# Designing a nanobody against Legionella cherrii 4-aminobutyrate aminotransferase

The site considered here, on 4-aminobutyrate aminotransferase from Legionella cherrii, poses a problem of mixed chemistry. Leucine and valine side chains lie close to charged residues on helices, so a binder must cover nonpolar surface without stripping water from charges it cannot satisfy. Our binder is a 121-residue nanobody.

Target sequence: MKHVSTLSKVLHTKLSGFKEKYEIVGDFRGLGVMQAIELVEDKTTKEPNKAAADRLTRFCLEHGLVVLSCGGYGNVIRLLMPLSTDVNDLEIGLSIIEKGLKTL

Starting nanobody: QVQLQESGGGLVQAGGSLRLSCAASGTIDSIDIMGWYRQAPGKEREFVAAIFPGGNTLYADSVKGRFTISRDNAKNTVYLQMNSLKPEDTAVYYCAVIRPLGSGTRLTYYWGQGTQVTVSS

Predicted structure:
């Protein structure tokens, strides 16, 4: 229980930061460790950006991280984080995602 | 413990088509990604296409619009339909199963032996 709360707090902090820092990140959502990032063309209109989601997913795969694209427009990136995830592995995964965001 | 066998390679004229098949045997996880890579002489192995557990597909920019990856889950078989082939598509094509472990930050790759595709001008 404390471990899951720790993971959720790290995820929320990092994903909130991505939303603030990157124009292409329109939102993040989920419950606990089941988190997703929504990629947009524009933060105001929230126009879906499937091309960015595909590029991010490919970048992550090439760098050793599997994420899943979903949503009706294919612009949502879902994280694969089991409840037993080590915090260090979570930090590595989030680092790969941020590196990918910087290339978009 | 995954064994992969590619088939369907061969010699084809530019503009032609080929369909590659890859049969997977052994233990396949529901979270496994299946894909195709290729290696031309003197070059490193490069990504071609992948199909994810939910059915999402990804393609290298050089093949997008010409190649289509698909999967038959009942047969544990992945296909690569290659249309509008170009001489630069000439390579050994490798089937891959990519297994995410733990948090998804550790990957195990399983490779087939490869099938030669040669596109003549």
């Amino acid at each position: 229980m404390k471990h899951v709360s720790t993971l959720s707090k790290v995820l929320h902090t990092k994903l909130s930061g991505f939303k603030e820092k990157y124009e292409i990140v329109g939102d993040f959502r989920g419950l606990g460790v089941m988190q997703a990032i929504e990629l947009v063309e524009d933060k105001t209109t929230k126009e879906p950006n499937k091309a960015a989601a595909d590029r991010l997913t490919r970048f992550c795969l090439e760098h050793g991280l599997v994420v899943l694209s979903c949503g009706g427009y294919g612009n949502v990136i879902r994280l694969l984080m089991p409840l037993s995830t080590d915090v260090n592995d979570l930090e590595i995964g989030l680092s790969i995602i941020e590196k990918g965001l910087k290339t978009l | 413990q995954v064994q992969l066998q590619e088939s369907g390679g061969g010699l084809v004229q530019a503009g032609g088509s080929l369909r590659l098949s890859c049969a997977a045997s052994g233990t396949i996880d529901s979270i496994d990604i299946m894909g195709w890579y290729r290696q031309a002489p003197g070059k490193e192995r490069e990504f071609v296409a992948a199909i994810f557990p939910g059915g999402n597909t990804l393609y290298a920019d050089s093949v997008k619009g010409r190649f289509t990856i698909s999967r038959d889950n009942a047969k544990n078989t992945v296909y690569l339909q290659m249309n509008s082939l170009k001489p630069e598509d000439t390579a050994v094509y490798y089937c891959a199963v990519i297994r995410p472990l733990g948090s998804g930050t550790r990957l195990t790759y399983y490779w087939g032996q490869g099938t030669q595709v040669t596109v003549s001008s």

Every structure and outcome below is computed, and none rests on a binding measurement. Residues are numbered sequentially along each chain, without an antibody numbering scheme. Each variant is built from and compared with the working design, the best sequence so far. Replacements come in pairs, so an outcome belongs to both together.

## 1. P53R and S103D

P53R with S103D is predicted to impair binding severely. In the binder, Pro53 of CDR2 has no steady contact, while Ser103 of CDR3 rests against target Thr85. The variant has no reliable pose, so its contacts cannot be read. A new carboxylate near target Asp89 could be unfavorable, as could losing proline's rigidity. The starting sequence remains the working design.

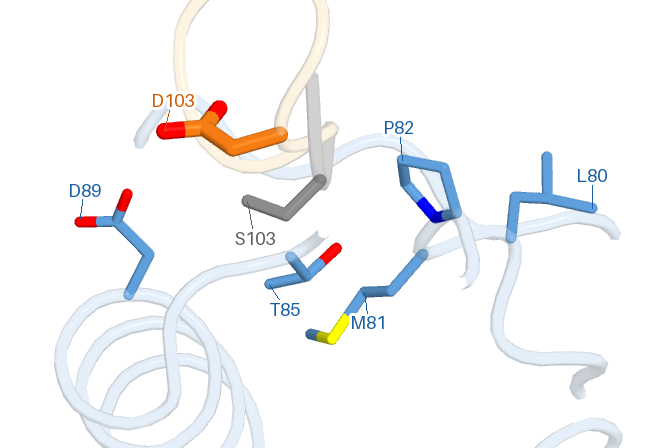
S103D beside target Pro82, Thr85 and Asp89, with the old side chain in gray, the new one in orange and target residues in blue. These views use one predicted model apiece and draw its polar contacts as dashes; only those that persist from model to model count as bonds in the text.

## 2. F52L and N56S

The summary for F52L with N56S, both in CDR2, is a predicted setback. Binder Phe52 packs against target Thr57, and binder Asn56 hydrogen-bonds to target Ser69, including its backbone. The smaller leucine and serine only graze those partners. Serine may be too short to reproduce the amide's bonds, though its effect is not isolated. The pair is dropped.

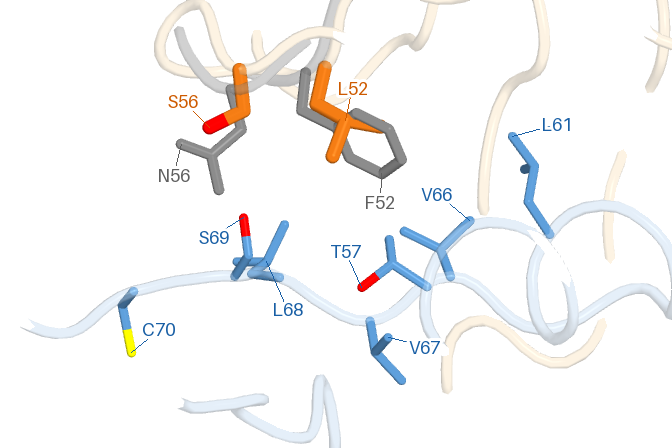
F52L and N56S near target Thr57, Leu68 and Ser69.

## 3. I98M and L107V

The binder's CDR3 is changed by I98M and L107V, and what follows is a predicted impairment of binding. Ile98 originally lies against target Leu61, and Leu107 against target Gly64. The variant cannot be placed with confidence. Both replacements stay nonpolar, which suggests that shape matters too: methionine is more flexible than isoleucine, and valine shorter than leucine. Neither is kept.

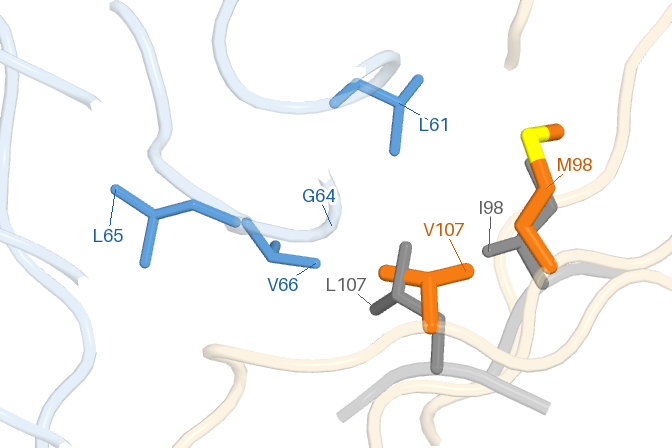
I98M and L107V beside target Leu61, Gly64 and Val66.

## 4. L58F and G102L

The thing to know about L58F with G102L is that it greatly weakens the modelled interaction. Leu58 in the binder's CDR2 fits against target Asp54, Thr57 and Arg58, while Gly102 in CDR3 just brushes target Pro82. No dependable complex emerges. Added bulk at either position, or lost glycine flexibility, could be responsible. The working design stands.

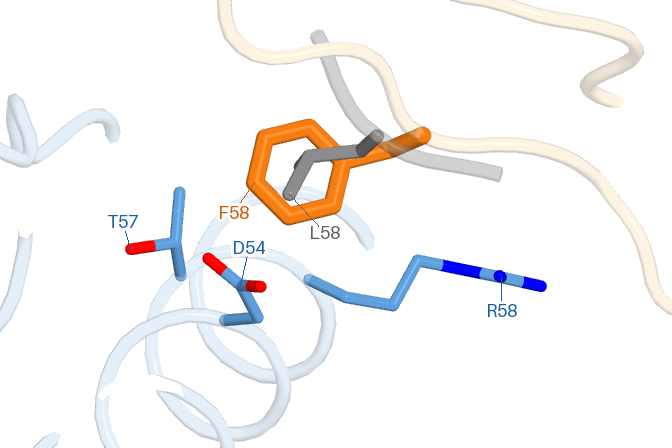
L58F against target Asp54, Thr57 and Arg58.

## 5. Y59F and P100Y

The affinity of the Y59F, P100Y variant is estimated to be far below that of the working design. Binder Tyr59 in CDR2 only skims target Arg58, whereas Pro100 in CDR3 sits against target Val66. The variant's placement is uncertain. Exchanging a compact, backbone-constraining ring for a large aromatic plausibly disturbs CDR3, but the lost hydroxyl at 59 may also count. Both are discarded.

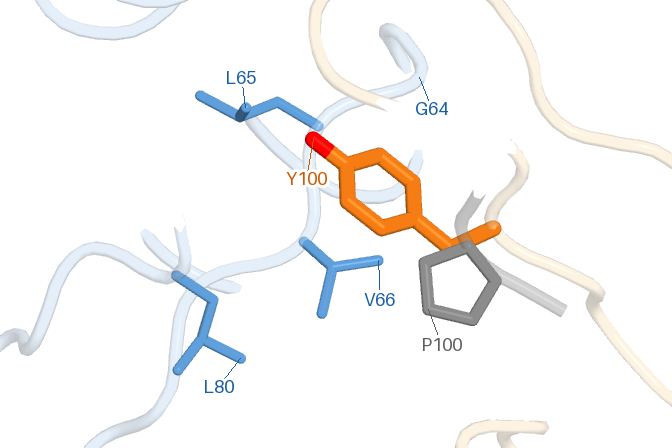
P100Y near target Leu65, Val66 and Leu80.

## 6. I33Y and L58F

The predicted grip of the I33Y, L58F variant is much looser than before. Two aliphatic contacts are altered: binder Ile33 in CDR1 against target Val66, and binder Leu58 against the helix bearing target Thr57. No trustworthy pose results. Aromatic rings may fit these spots poorly, though L58F is again accompanied by another enlargement. The working design is unchanged.

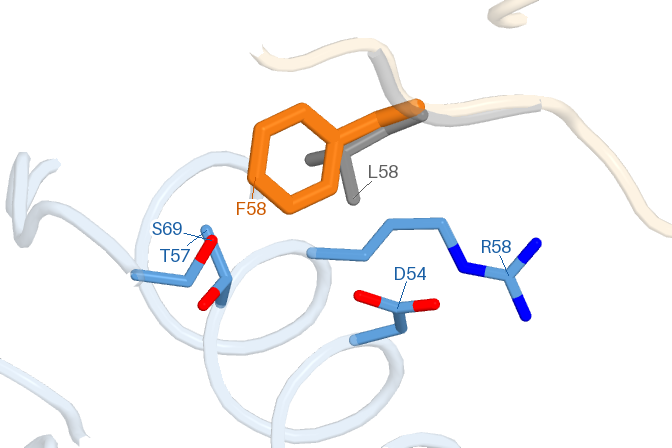
L58F laid onto the earlier design's pose, with target Asp54, Thr57, Arg58 and Ser69.

## 7. Y59F and I98L

Y59F with I98L is expected to impair binding. Binder position 59 loses its faint contact with target Arg58, while Leu98 meets target Leu61 as isoleucine does. Elsewhere, the salt bridge from binder Arg106 to target Asp89 disappears. Conservative replacements can apparently preserve local packing yet disturb a contact further along a loop. The variant is set aside.

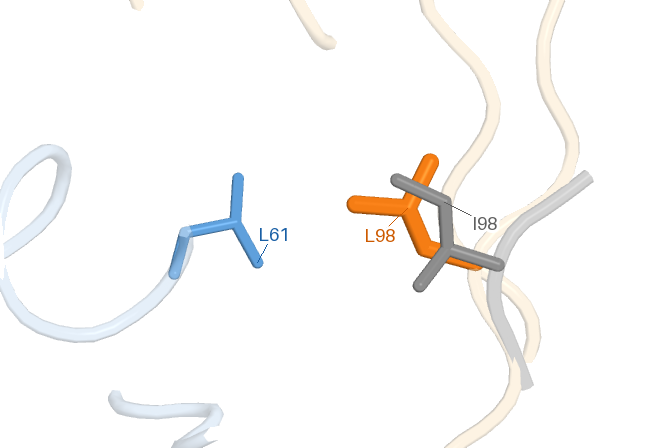
I98L next to target Leu61.

## 8. L101E and T105I

The summary for L101E with T105I, both in CDR3, is a predicted improvement. Binder position 101 has no steady target contact with either side chain. Thr105 touches its surroundings only lightly, but Ile105 packs against target Leu65, Asp89 and Ile92. Binder Gly104 also adds a backbone hydrogen bond to target Leu80, alongside its bond to target Val66.

Isoleucine keeps threonine's beta branch while trading the hydroxyl for more hydrocarbon, which suits leucine and isoleucine neighbors. That is a plausible source of the gain, although Glu101 may help indirectly. This variant becomes the working design.

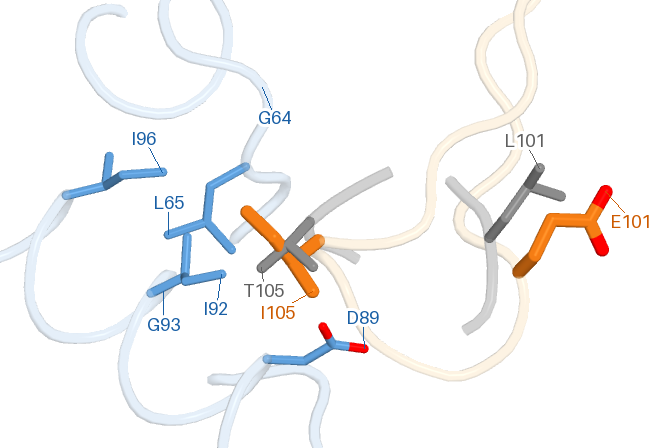
T105I and L101E, with target Leu65, Asp89, Ile92 and Ile96.

## 9. G104W and R106Y

The binder is changed by G104W and R106Y, and the expected consequence is impaired binding. Trp104 reaches nonpolar target residues including Leu65, Leu79, Met81 and Leu90, but glycine's backbone bonds to target Val66 and Leu80 are gone. Tyr106 has no positive charge to replace arginine's salt bridge with target Asp89.

The bridge between binder Asp61 and target Arg58 also disappears, as does some packing by binder Pro100 and Ile105. The new hydrophobic contact apparently cannot repay these losses, and the pair is not retained.

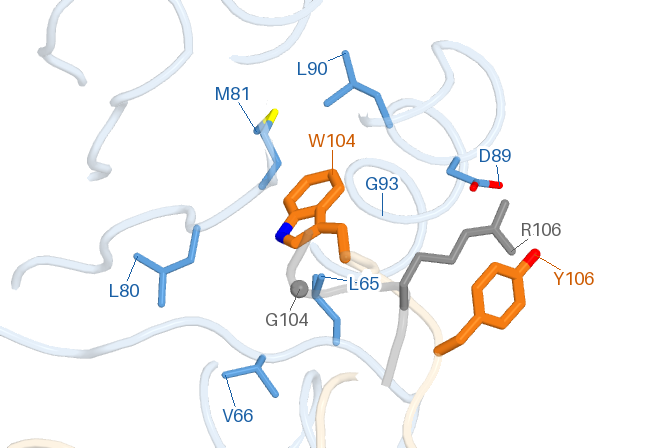
G104W and R106Y among target Leu65, Val66, Leu80, Met81 and Asp89.

## 10. L58W and G104D

The main point about L58W with G104D is that it sharply weakens the predicted interaction. Binder Leu58 lies against target Asp54, Thr57 and Arg58, and binder Gly104 bonds to the target backbone. The variant finds no convincing pose. Tryptophan may crowd the helix, while aspartate would bring a charge into largely nonpolar surroundings. Neither goes forward.

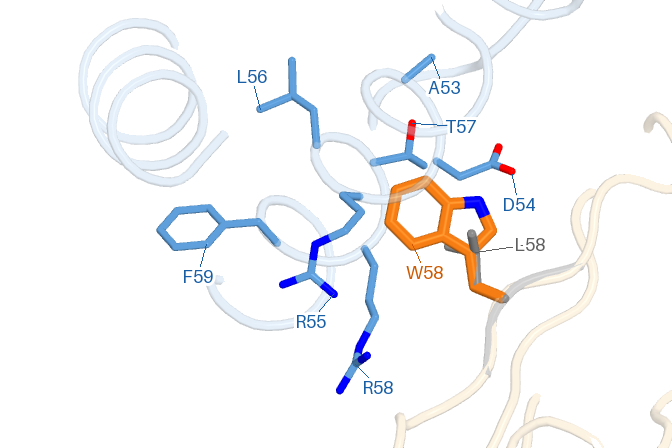
L58W laid onto the earlier design's pose, beside target Asp54, Thr57 and Arg58.

## 11. L58Y and Y109R

The affinity of the L58Y, Y109R variant is estimated to be lower than that of the working design. Binder Tyr58 keeps leucine's packing on target Asp54 and Thr57, loses that on Arg58, and hydrogen-bonds to target Ser69. In CDR3, Arg109 bonds to the backbone of target Leu61, which tyrosine hardly touches.

An aromatic can therefore be accommodated at 58. However, binder Gly104 loses its bond to target Leu80, and the new hydrogen bonds seem not to compensate. The working design stays.

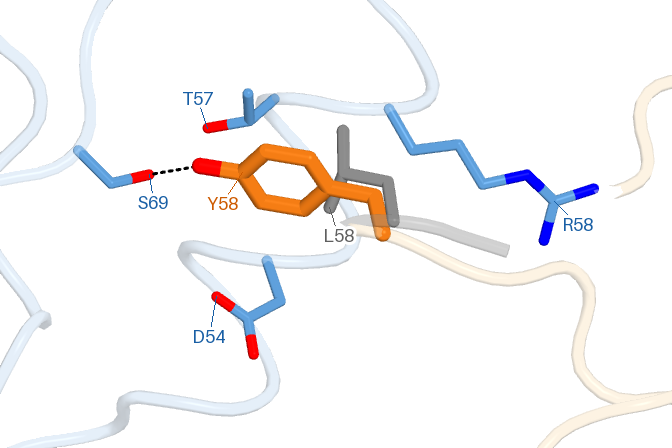
L58Y with target Asp54, Thr57, Arg58 and Ser69.

## 12. I105E and R106K

The I105E, R106K variant's computed grip is far looser than before. Binder Ile105 packs on target Leu65, Asp89 and Ile92, and binder Arg106 pairs with Asp89. No credible pose is obtained. Glutamate would put negative charge beside both hydrocarbon and another carboxylate, a likely penalty. Lysine keeps the positive charge but lacks arginine's broad hydrogen-bonding group. Both are dropped.

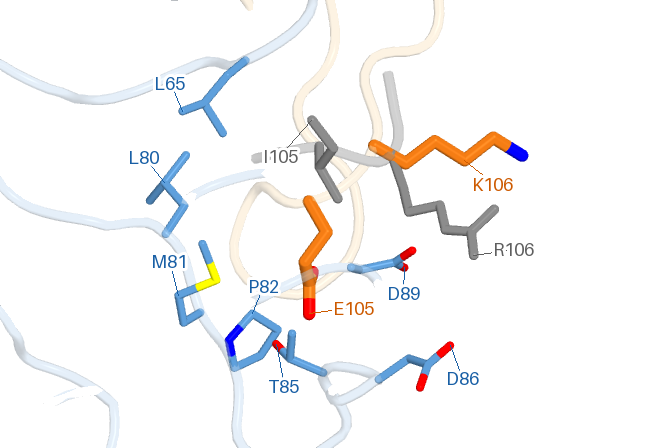
I105E and R106K laid onto the earlier design's pose, near target Leu65, Met81 and Asp89.

## 13. I31N and F52L

I31N with F52L is predicted to improve binding. In the binder's CDR1, Ile31 has no steady contact, whereas Asn31 rests against target Leu80. Phe52 packs on target Thr57, Leu61 and Leu68, while Leu52 makes only light contacts. Other binder residues gain: framework Phe47 meets target Leu61, Pro53 meets target Leu68, and Asn56 hydrogen-bonds to target Lys50.

Removing the ring may let its neighbors settle closer. F52L also appears in variant 2, with the opposite outcome, so its value may depend on keeping Asn56, on adding Asn31 or on the altered CDR3. This variant becomes the working design.

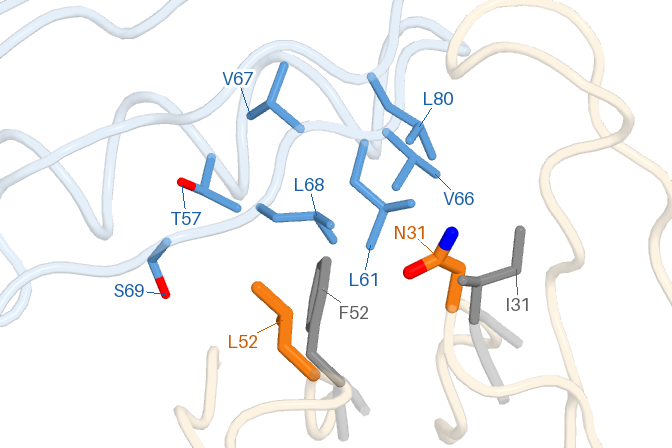
F52L and I31N, with target Thr57, Leu61, Leu68 and Leu80.

## 14. G104I and I105F

The summary for G104I with I105F is a major predicted setback. Binder Ile104 contacts target Leu65 and Met81 but lacks glycine's backbone bonds. Phe105 gives up those same two partners and lies against target Asp89, Ile92, Gly93 and Ile96. Binder Phe47 loses target Leu61, and Asn56 loses its bonds to target Lys50 and Asp54, suggesting that bulk in CDR3 shifts the wider interface. The pair is discarded.

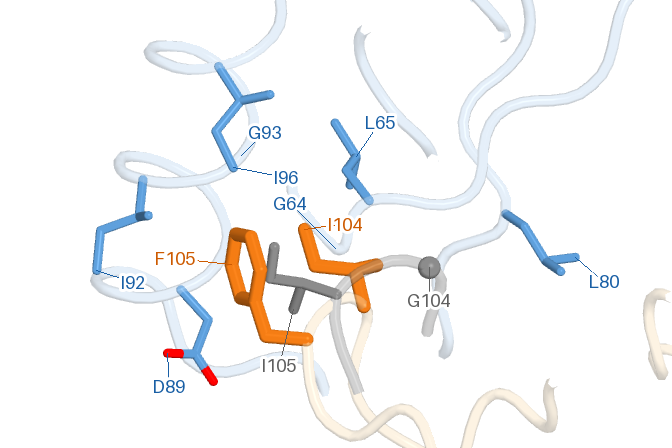
G104I and I105F near target Leu65, Leu80, Ile92 and Ile96.

## 15. L52N and I105L

The binder is changed by L52N and I105L, and a severe impairment of binding is predicted. Binder Leu52 lightly touches target Thr57 and Val67 through Ser69, while Ile105 nestles against target Leu65, Met81, Asp89 and Ile92. The variant has no well-defined pose. Asparagine may be too polar for its surroundings, or leucine's different branching may spoil the fit at 105. Neither is adopted.

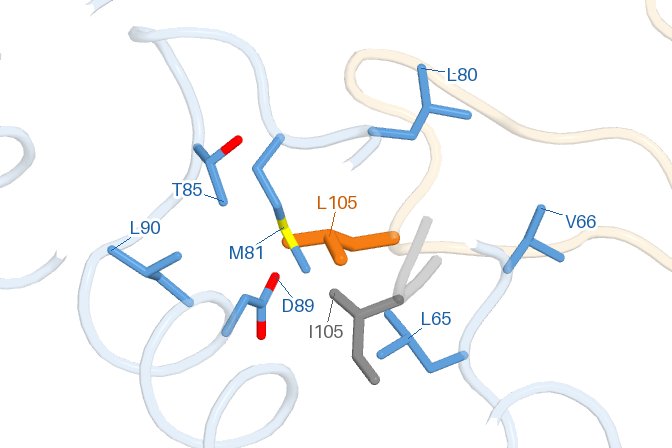
I105L laid onto the earlier design's pose, among target Leu65, Met81 and Asp89.

## 16. I33V and L52K

The thing to know about I33V with L52K is that it is expected to weaken the interaction greatly. Binder Ile33 covers target Val66, and Leu52 lies near target Val67 and Leu68. The modelled complex is too uncertain to interpret. Valine could leave a gap, while lysine could be costly to bury beside these nonpolar residues. The working design is retained.

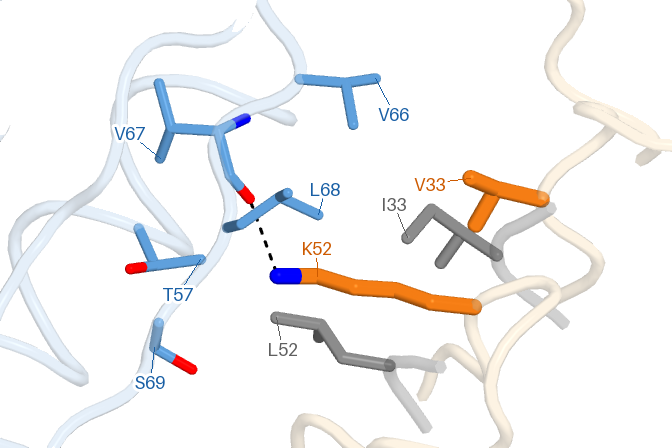
I33V and L52K beside target Thr57, Val66, Val67 and Leu68.

## 17. T57A and I105F

The affinity of the T57A, I105F variant is estimated to be much lower than that of the working design. Binder position 57, in CDR2, makes no steady contact before or after. Phe105 keeps target Leu65 and Asp89 and adds Gly93, but loses Met81 and Ile92.

Binder Ser103 gains packing on target Thr85, yet Phe47 and Pro53 lose target Leu61 and Leu68, and Gly104 loses its bond to target Leu80. Together with variant 14, this suggests a poor fit for the ring, though T57A could affect CDR2. Neither replacement is kept.

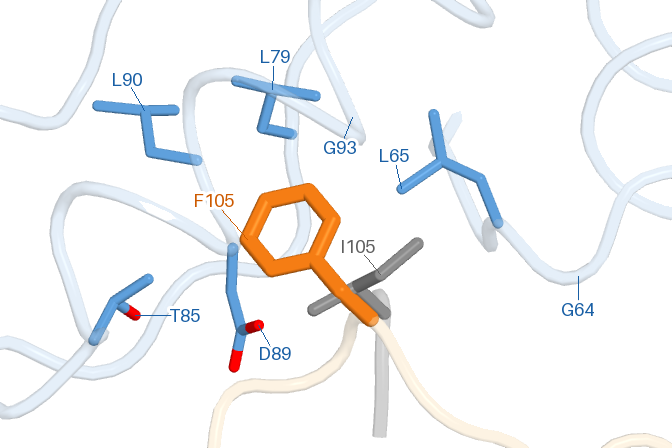
I105F with target Leu65, Asp89 and Gly93.

## 18. S103A and G104L

The predicted grip of the S103A, G104L variant is looser than before. Of serine's light contacts, binder Ala103 keeps only target Pro82. Leu104 packs against target Leu65, Leu79, Met81, Thr85 and Leu90, but glycine's backbone bonds vanish. Binder Phe47 again loses target Leu61, and Asn56 its bonds to target Lys50 and Asp54. A side chain at 104 seems to gain packing at the expense of backbone pairing, and the variant is dropped.

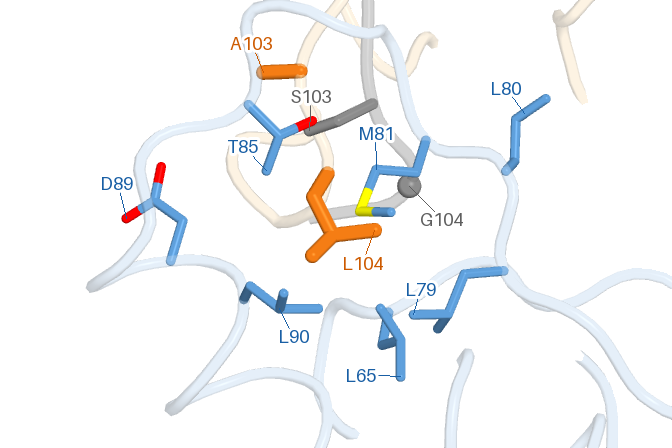
S103A and G104L near target Leu65, Leu79, Met81, Thr85 and Leu90.

## The resulting design

The best design overall is variant 13, carrying I31N, F52L, L101E and T105I. It is predicted to bind far better than the starting nanobody, with moderate confidence in its modelled interface.

Final sequence: QVQLQESGGGLVQAGGSLRLSCAASGTIDSNDIMGWYRQAPGKEREFVAAILPGGNTLYADSVKGRFTISRDNAKNTVYLQMNSLKPEDTAVYYCAVIRPEGSGIRLTYYWGQGTQVTVSS

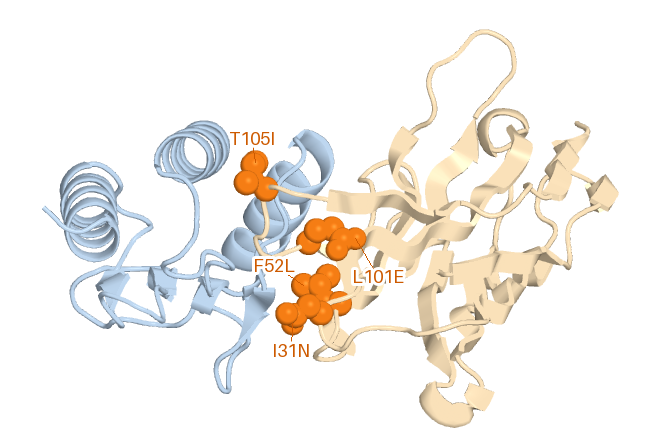
The whole final complex, with the target in pale blue, the binder in pale orange and side chains that differ from the start as orange spheres.

## What this target wants from a binder

The predictions favor a CDR3 that combines backbone pairing, compact packing and a salt bridge. Binder Gly104 bonds to the backbone of target Val66 and Leu80, Ile105 fits against target Leu65, Met81, Asp89 and Ile92, and Arg106 pairs with target Asp89. Binder Ile33, Ile98, Pro100 and Leu107 provide nonpolar cover around target Leu61, Gly64 and Val66.

Across the rest of the site, the models favor binder Leu58 and Phe47 against the helix bearing target Arg58, the Asn56 amide bonding to target Lys50, Asp54 and Ser69, and framework Asp61 pairing with target Arg55 and Arg58. Binder Leu52 is favored in the company of Asn31 and Asn56.

The predictions argue against any side chain tried at binder position 104, aromatic or acidic residues at 105, rings at 58, polar residues at 52, and giving up Arg106. Each inference comes from paired replacements, but together they favor preserving the existing hydrogen bonds and salt bridges while filling nonpolar space with closely fitted aliphatic side chains.